A histidine on a strand near the C-terminus marks this site on the target, a bacterial acetyltransferase. The starting nanobody meets it with CDR1 and CDR2, while CDR3 lies across neighbouring tryptophans and aliphatic side chains. Every structure and binding outcome here is computed, not measured.

Target sequence: MAGNTCIKCAIGIQIGSNCSISWNVTFMDSDFHPWSINGEVKETSSPIVVGDNVWIGNNVIILKGVTIGSGSIIGAGSVVTKNVPENTLVAGNPARIIHKEVSW

Starting nanobody: QVQLQESGGGLVQPGGSLRLSCAASGSFSRIIVIGWYRQVPGKERELVATIGRKGYADFADSARGRFTISRGNAKNTVYLQMNNLKPEDTAVYYCWSLVRSGRFTETWGQGTQVTVSS

Computed backbone of the complex, before any changes:
């Protein structure tokens, strides 16, 4: 991990081999405060899993419960709120699929 | 460094066709993915189509079935063939690429206007 990468971890963050994580990346496996819907207290933490050979650009935020598949590229400035399949380029806030079947 | 230059935009009637070209120069061998976004004034740029090193193409739903994307063999050019154009396709079309040179960086062209009106 390079630069001002921040890991805000409540229950766990797993990162595979040969990943490149750029500066100012935030891994948030928790909302860090309780909340409820219709009187039911909701889960505030879910683990984050990053596969092998993943590139994560600058100023990326990865939220709780997200799995990033191996070989994927996360574009700079993205907010990743959903799982990213293997070998997929995503970008944006919220992150959207840009190209499947990337190789790098 | 990679530079991108679009051409081929213009005015066309509904149902017509246009072919956009994007010429890449500089370190274009480092391009991982190249393609097209479009922007309607007042809205965010939206993805249209991309093509990777292996020639696989991806399309936004709005483009699927009407547009094709291809890469010239001996030239550093990517083409977007747009068929059955609709007024909703009116936008500035930007060539875009993801480039690896140590890091992954984005490169954008200056854009070409496509106008679909009767």

Numbering is sequential along each chain and follows no antibody scheme. All substitutions are in the binder.

## Variant 1: position 52

Our model estimates that glycine 52 to arginine greatly diminishes binding. The backbone of this CDR2 glycine hydrogen-bonds to target His99, whereas the arginine variant has no reliable docked position. There may be little room for a side chain here.

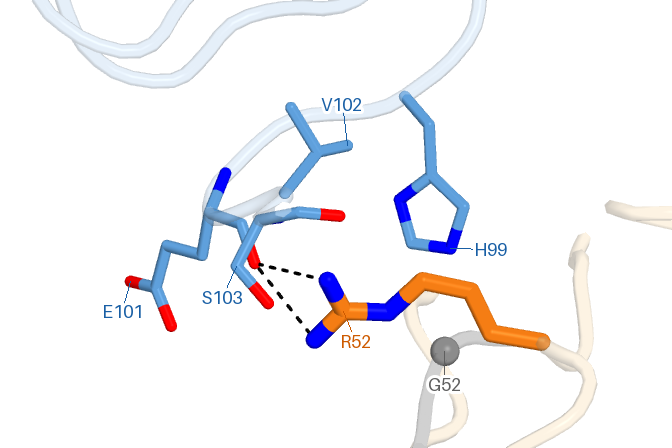
Glycine 52 (gray) to arginine (orange), with target His99, Glu101, Val102 and Ser103 in blue. Dashes in these pictures mark polar contacts in a single prediction; the text goes by what most predictions agree on, which may be fewer bonds.

## Variant 2: position 33

Valine 33 to isoleucine yields a much looser predicted binder. The CDR1 valine rests against target His99, and one added methylene leaves the complex uncertain, suggesting a snug fit.

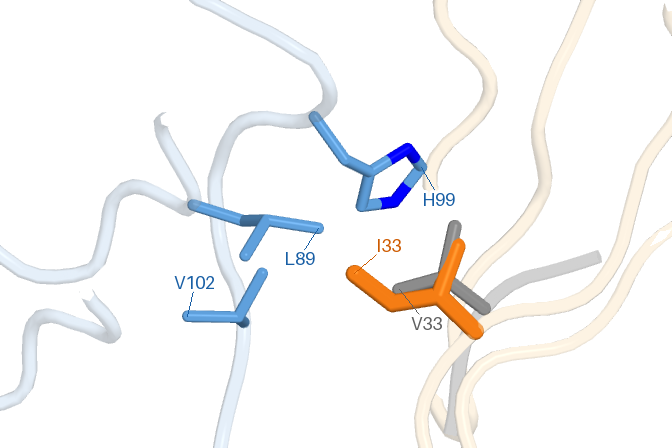
Valine 33 to isoleucine, with target Leu89, His99 and Val102.

## Variant 3: position 104

The predicted effect of phenylalanine 104 to valine is strongly negative. In CDR3, the phenylalanine ring contacts target Trp55, Ile73 and Trp104. Short, branched valine probably cannot span this hydrophobic patch, and no convincing complex emerges.

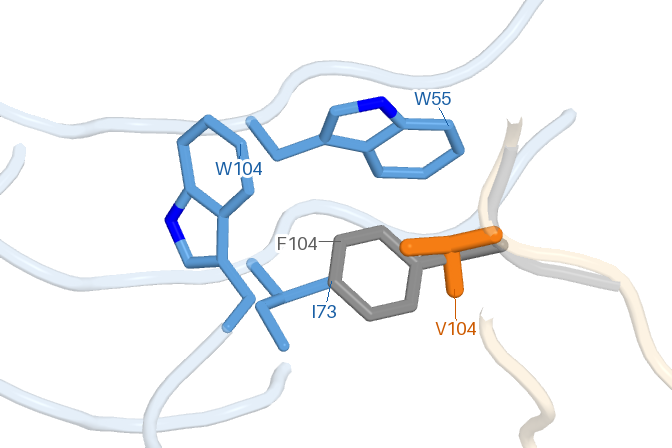
Phenylalanine 104 to valine, with target Trp55, Ile73 and Trp104.

## Variant 4: positions 56, 98 and 100

Tyrosine 56 to lysine, leucine 98 to glutamine and arginine 100 to glutamate give a large loss in computed affinity. Originally the tyrosine meets target Glu101, the leucine target Ile73 and Leu89, and the arginine target Trp104. The variant cannot be placed reliably. Losing hydrophobic cover is one plausible cause, though no substitution is isolated.

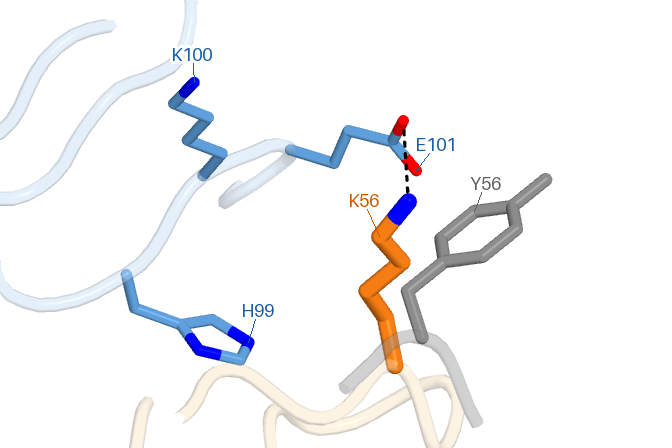
Tyrosine 56 to lysine, with target His99, Lys100 and Glu101.

## Variant 5: positions 50 and 104

Threonine 50 to phenylalanine with phenylalanine 104 to tryptophan is expected to impair binding severely. The CDR2 threonine hydrogen-bonds to target His99 and the Ile98 backbone. Removing its hydroxyl and adding bulk at both positions may explain why docking becomes uncertain.

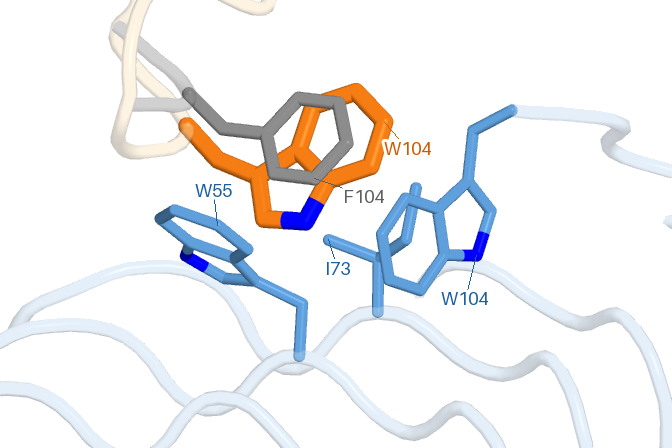
Phenylalanine 104 to tryptophan, laid onto the earlier design's pose, with target Trp55, Ile73 and Trp104.

## Variant 6: positions 32 and 100

Our model estimates that isoleucine 32 to valine with arginine 100 to leucine diminishes binding. CDR1 position 32 only grazes the target either way, and leucine keeps arginine's contact with target Trp104. The contacts do not explain the loss.

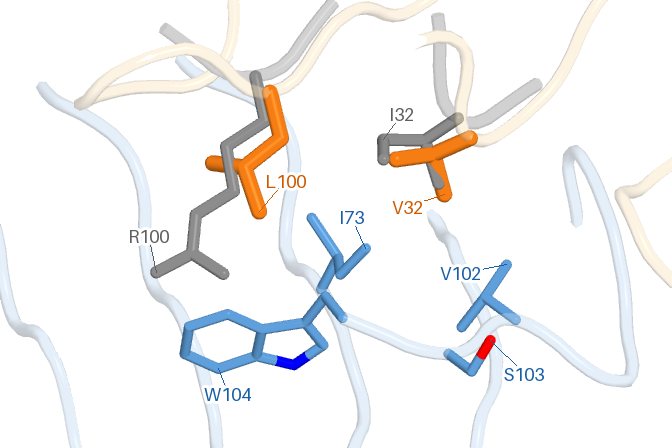
Arginine 100 to leucine and isoleucine 32 to valine, with target Ile73, Ser103 and Trp104.

## Variant 7: positions 33, 100 and 104

Valine 33 to alanine, arginine 100 to glutamine and phenylalanine 104 to methionine yield a far looser predicted binder. No dependable complex forms. Shorter side chains at 33 and 100 might withdraw packing from target His99 and Trp104, but the three effects cannot be separated.

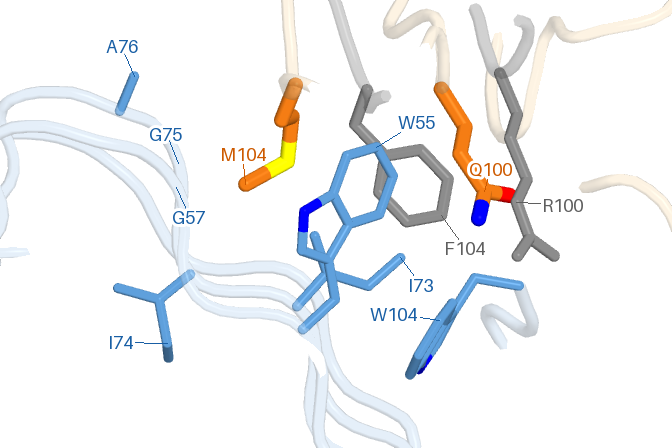
Phenylalanine 104 to methionine and arginine 100 to glutamine, with target Trp55, Ile73 and Trp104.

## Variant 8: position 56

The effect of tyrosine 56 to serine on predicted binding is positive. This CDR2 position trades packing against target Glu101 for a hydrogen bond to His99. A small hydroxyl side chain plausibly suits the histidine, whose ring can donate or accept hydrogen bonds. Ser56 is carried forward.

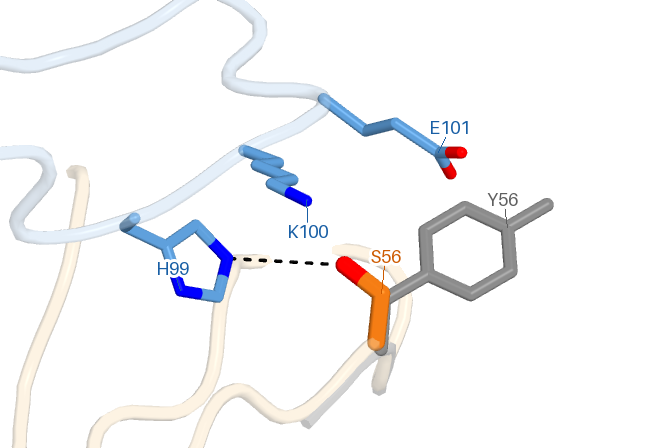
Tyrosine 56 to serine, with target His99, Lys100 and Glu101.

## Variant 9: positions 58, 103 and 104

Aspartate 58 to threonine, arginine 103 to isoleucine and phenylalanine 104 to methionine give a gain in computed affinity. Thr58 in CDR2 keeps the hydrogen bonds to target His99 and the Lys100 backbone, but stops packing against Lys100. In CDR3, position 103 leaves target Trp55 and Asn58 for Trp23.

Met104 gives up target Trp104, retains Trp55 and Ile73, and reaches Gly57, Ile74 and Gly75. Its flexible chain may fit the surface those glycines leave open. Binder Ile32 and Arg100 also gain packing against target Trp55. The credit belongs to the group, and all three substitutions join the best design so far.

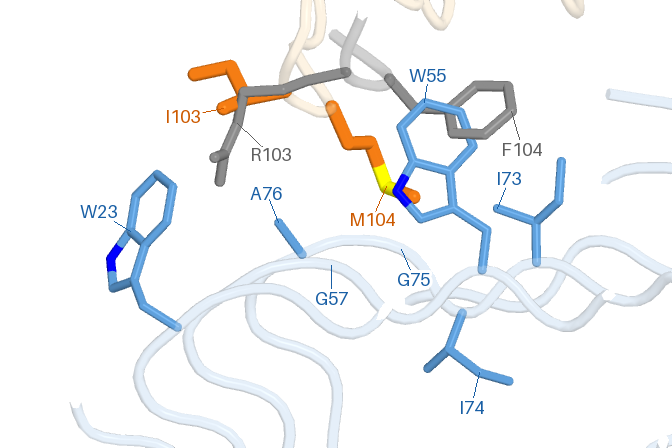
Phenylalanine 104 to methionine and arginine 103 to isoleucine, with target Trp23, Trp55, Gly57 and Gly75.

## Variant 10: positions 51 and 103

Isoleucine 51 to asparagine with isoleucine 103 to methionine is expected to make little difference to binding. Position 51 only brushes target His99 in either form. Methionine exchanges packing against target Trp23 for a light touch on Trp55, so the Trp23 contact may be dispensable. Neither substitution is kept.

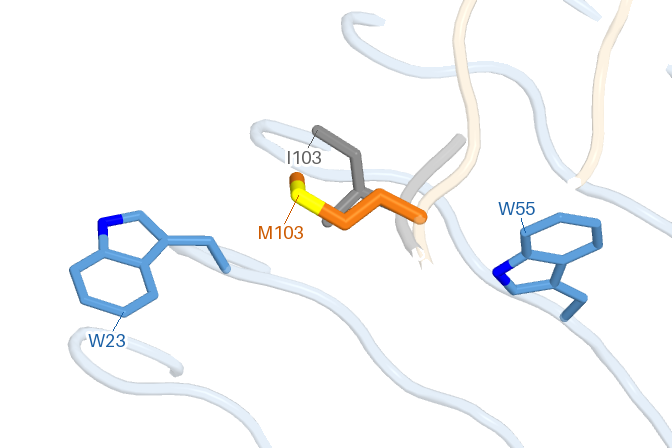
Isoleucine 103 to methionine, with target Trp23 and Trp55.

## Variant 11: positions 52 and 58

Our model estimates that glycine 52 to asparagine with threonine 58 to isoleucine sharply diminishes binding. Both positions now lean on target His99 without hydrogen-bonding to it, and position 58 also loses its bond to the target Lys100 backbone. Asn52 bonds to the backbone of target Glu101, while binder Ser56 switches to holding His99 through its own backbone. These new contacts apparently cannot replace the original polar network.

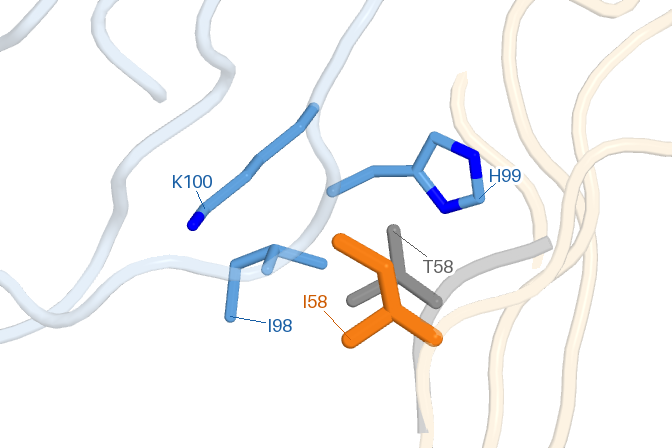
Threonine 58 to isoleucine, with target Ile98, His99 and Lys100.

## Variant 12: positions 32, 98 and 100

Isoleucine 32 to valine, leucine 98 to valine and arginine 100 to valine yield a much looser predicted binder. The original side chains together cover target Trp55, Leu89 and Trp104. With all three shortened, placement is uncertain, perhaps because they no longer reach that surface.

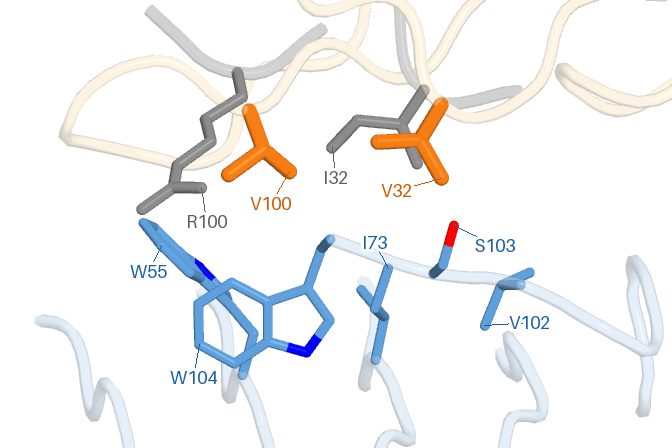
Isoleucine 32 to valine and arginine 100 to valine, with target Trp55, Ile73 and Trp104.

## Variant 13: positions 56, 100 and 104

The modelled effect of serine 56 to tyrosine, arginine 100 to isoleucine and methionine 104 to leucine is strongly negative. Tyrosine lies against target Lys100 and Glu101 but forfeits the His99 hydrogen bond. Ile100 still meets target Trp55 and Trp104, while Leu104 loses target Gly57, Ile74 and Gly75. Binder Ile32 also stops packing against target Trp55. Together these losses seem to outweigh a new hydrogen bond from binder Arg53 to target Ser103.

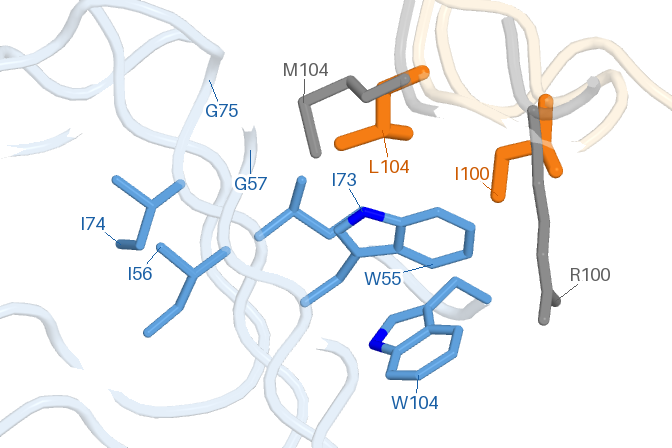
Methionine 104 to leucine and arginine 100 to isoleucine, with target Trp55, Gly57, Ile73 and Trp104.

## Variant 14: positions 32 and 99

Isoleucine 32 to valine with valine 99 to serine gives a gain in predicted affinity. Position 32 replaces its packing against target Trp55 with glancing contacts across Trp55, Ile73 and Val102 to Trp104. CDR3 position 99 only skims target Trp55 before and after, and binder Met104 shifts from target Ile73 to Ala76. These small changes do not clearly explain the gain. Both substitutions are carried forward.

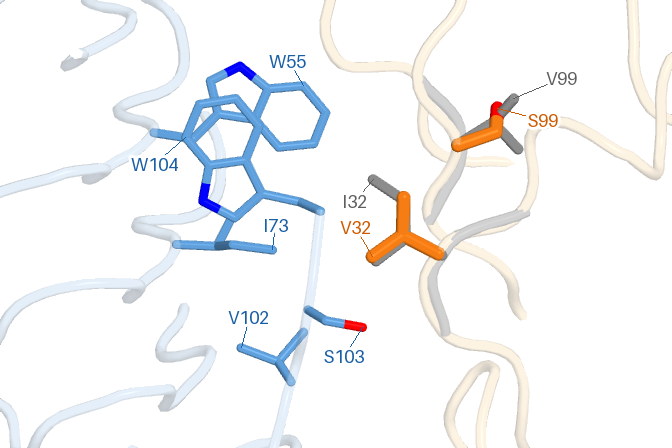
Isoleucine 32 to valine and valine 99 to serine, with target Trp55, Ile73 and Trp104.

## Variant 15: position 33

Valine 33 to isoleucine, now applied to the best design so far, is expected to impair binding. Isoleucine retains target His99 but trades Leu89 for Val102. The larger side chain again appears to fit less well than valine.

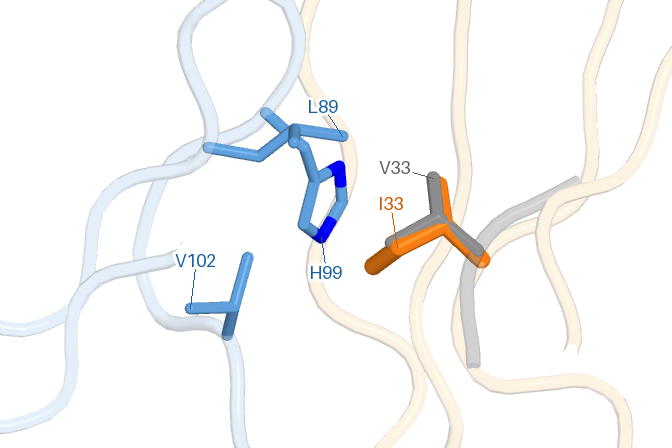
Valine 33 to isoleucine, with target Leu89, His99 and Val102.

## Variant 16: positions 58, 100 and 104

Our model estimates that threonine 58 to aspartate, arginine 100 to leucine and methionine 104 to glutamate diminish binding. Aspartate preserves threonine's hydrogen bonds, and leucine adds target Ile73 to arginine's contacts. Glutamate loses target Gly57 but hydrogen-bonds to Trp55 and the Ala76 backbone. Burying its charge in a largely nonpolar patch may cost more than those bonds repay, though it is not tested alone.

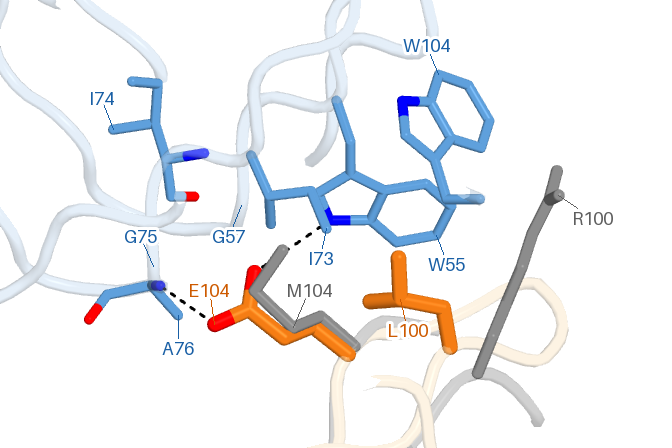
Methionine 104 to glutamate and arginine 100 to leucine, with target Trp55, Ile73, Ala76 and Trp104.

## Variant 17: positions 32, 51 and 52

Valine 32 to phenylalanine, isoleucine 51 to leucine and glycine 52 to threonine yield a far looser predicted binder. The first two positions start with only light contacts, while the glycine bonds to target His99. No trustworthy complex results. Crowding at 52 would fit the earlier substitutions there, but the new aromatic ring could also contribute.

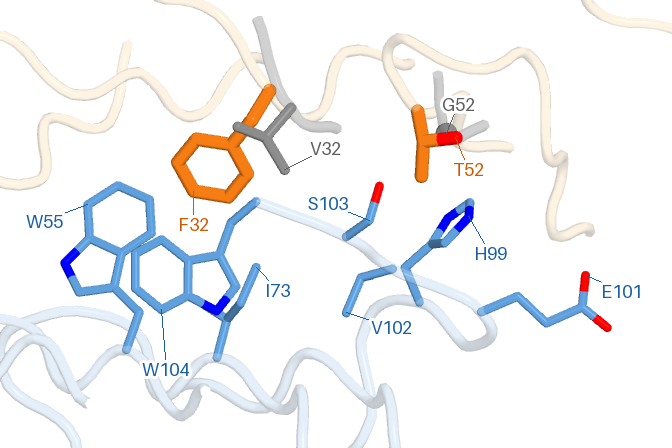
Valine 32 to phenylalanine and glycine 52 to threonine, with target Trp55, His99 and Trp104.

## Variant 18: positions 56, 98 and 100

The predicted effect of serine 56 to arginine, leucine 98 to glutamine and arginine 100 to lysine is strongly negative. Arg56 forms a salt bridge with target Glu101 but drops the His99 hydrogen bond. Gln98 loses target Leu89 and finds no stable partner. The new lysine keeps target Trp55 and Trp104, and binder Met104 regains target Ile73. The added charge pair apparently cannot offset the losses.

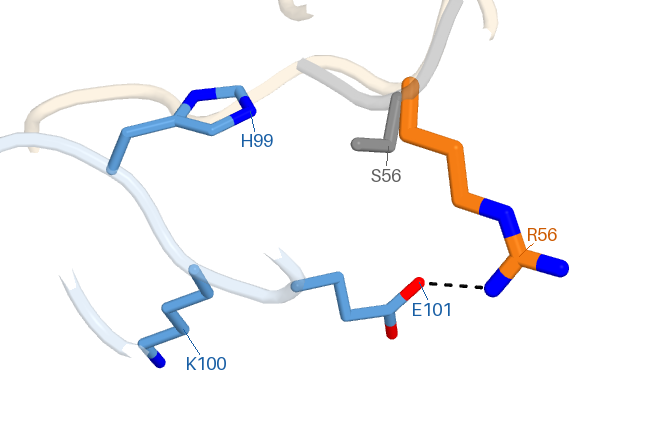
Serine 56 to arginine, with target His99, Lys100 and Glu101.

## Variant 19: position 33

Valine 33 to threonine gives a loss in computed affinity. Both similarly shaped residues contact target Leu89 and His99, so contacts alone do not explain it. A hydroxyl probably suits the space beside leucine less well than a methyl group does.

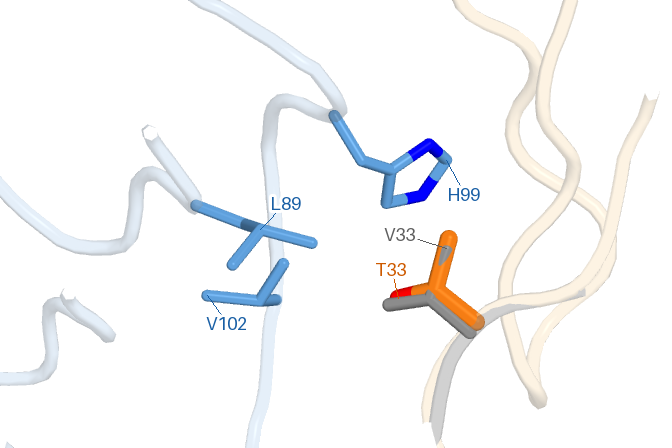
Valine 33 to threonine, with target Leu89, His99 and Val102.

## The resulting design

Variant 14 is the best overall, with a confidently modelled interface and far better predicted binding than the start. It carries isoleucine 32 to valine, tyrosine 56 to serine, aspartate 58 to threonine, valine 99 to serine, arginine 103 to isoleucine and phenylalanine 104 to methionine.

Final sequence: QVQLQESGGGLVQPGGSLRLSCAASGSFSRIVVIGWYRQVPGKERELVATIGRKGSATFADSARGRFTISRGNAKNTVYLQMNNLKPEDTAVYYCWSLSRSGIMTETWGQGTQVTVSS

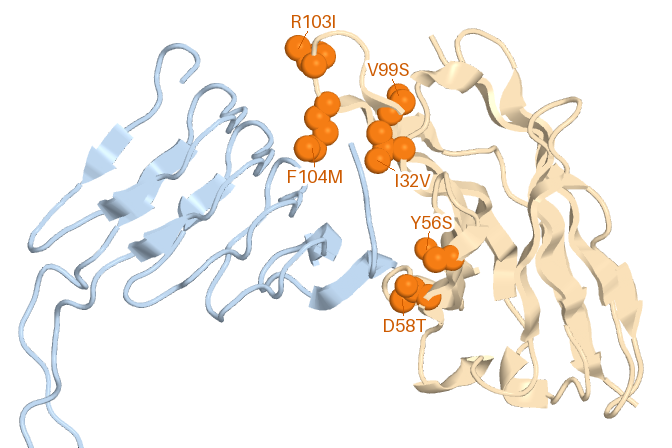
The final complex, with the target pale blue, the binder pale orange and side chains that differ from the start as orange spheres.

## What this target wants

The predictions favor small residues that hydrogen-bond to target His99: binder Thr50, Ser56, Thr58 and the backbone of Gly52. The threonines also hold the backbone of the target strand. Nonpolar packing flanks this network, with binder Val33 and Leu98 against target Leu89, and framework Leu47 and CDR3 Trp96 against target Ile98.

Around target Trp55, the predictions favor long, flexible side chains. Binder Arg100 spans target Trp55 and Trp104, and Met104, introduced alongside Thr58 and Ile103, reaches target Gly57, Gly75 and Ala76. Positions 51 and 103 appear more tolerant.

Single substitutions argue against arginine at 52, a larger or more polar residue at 33, and valine at 104. Combined substitutions suggest, less firmly, avoiding any side chain at 52, replacements for Leu98 or Arg100, a charge at 104, and trading His99 hydrogen bonds for peripheral contacts.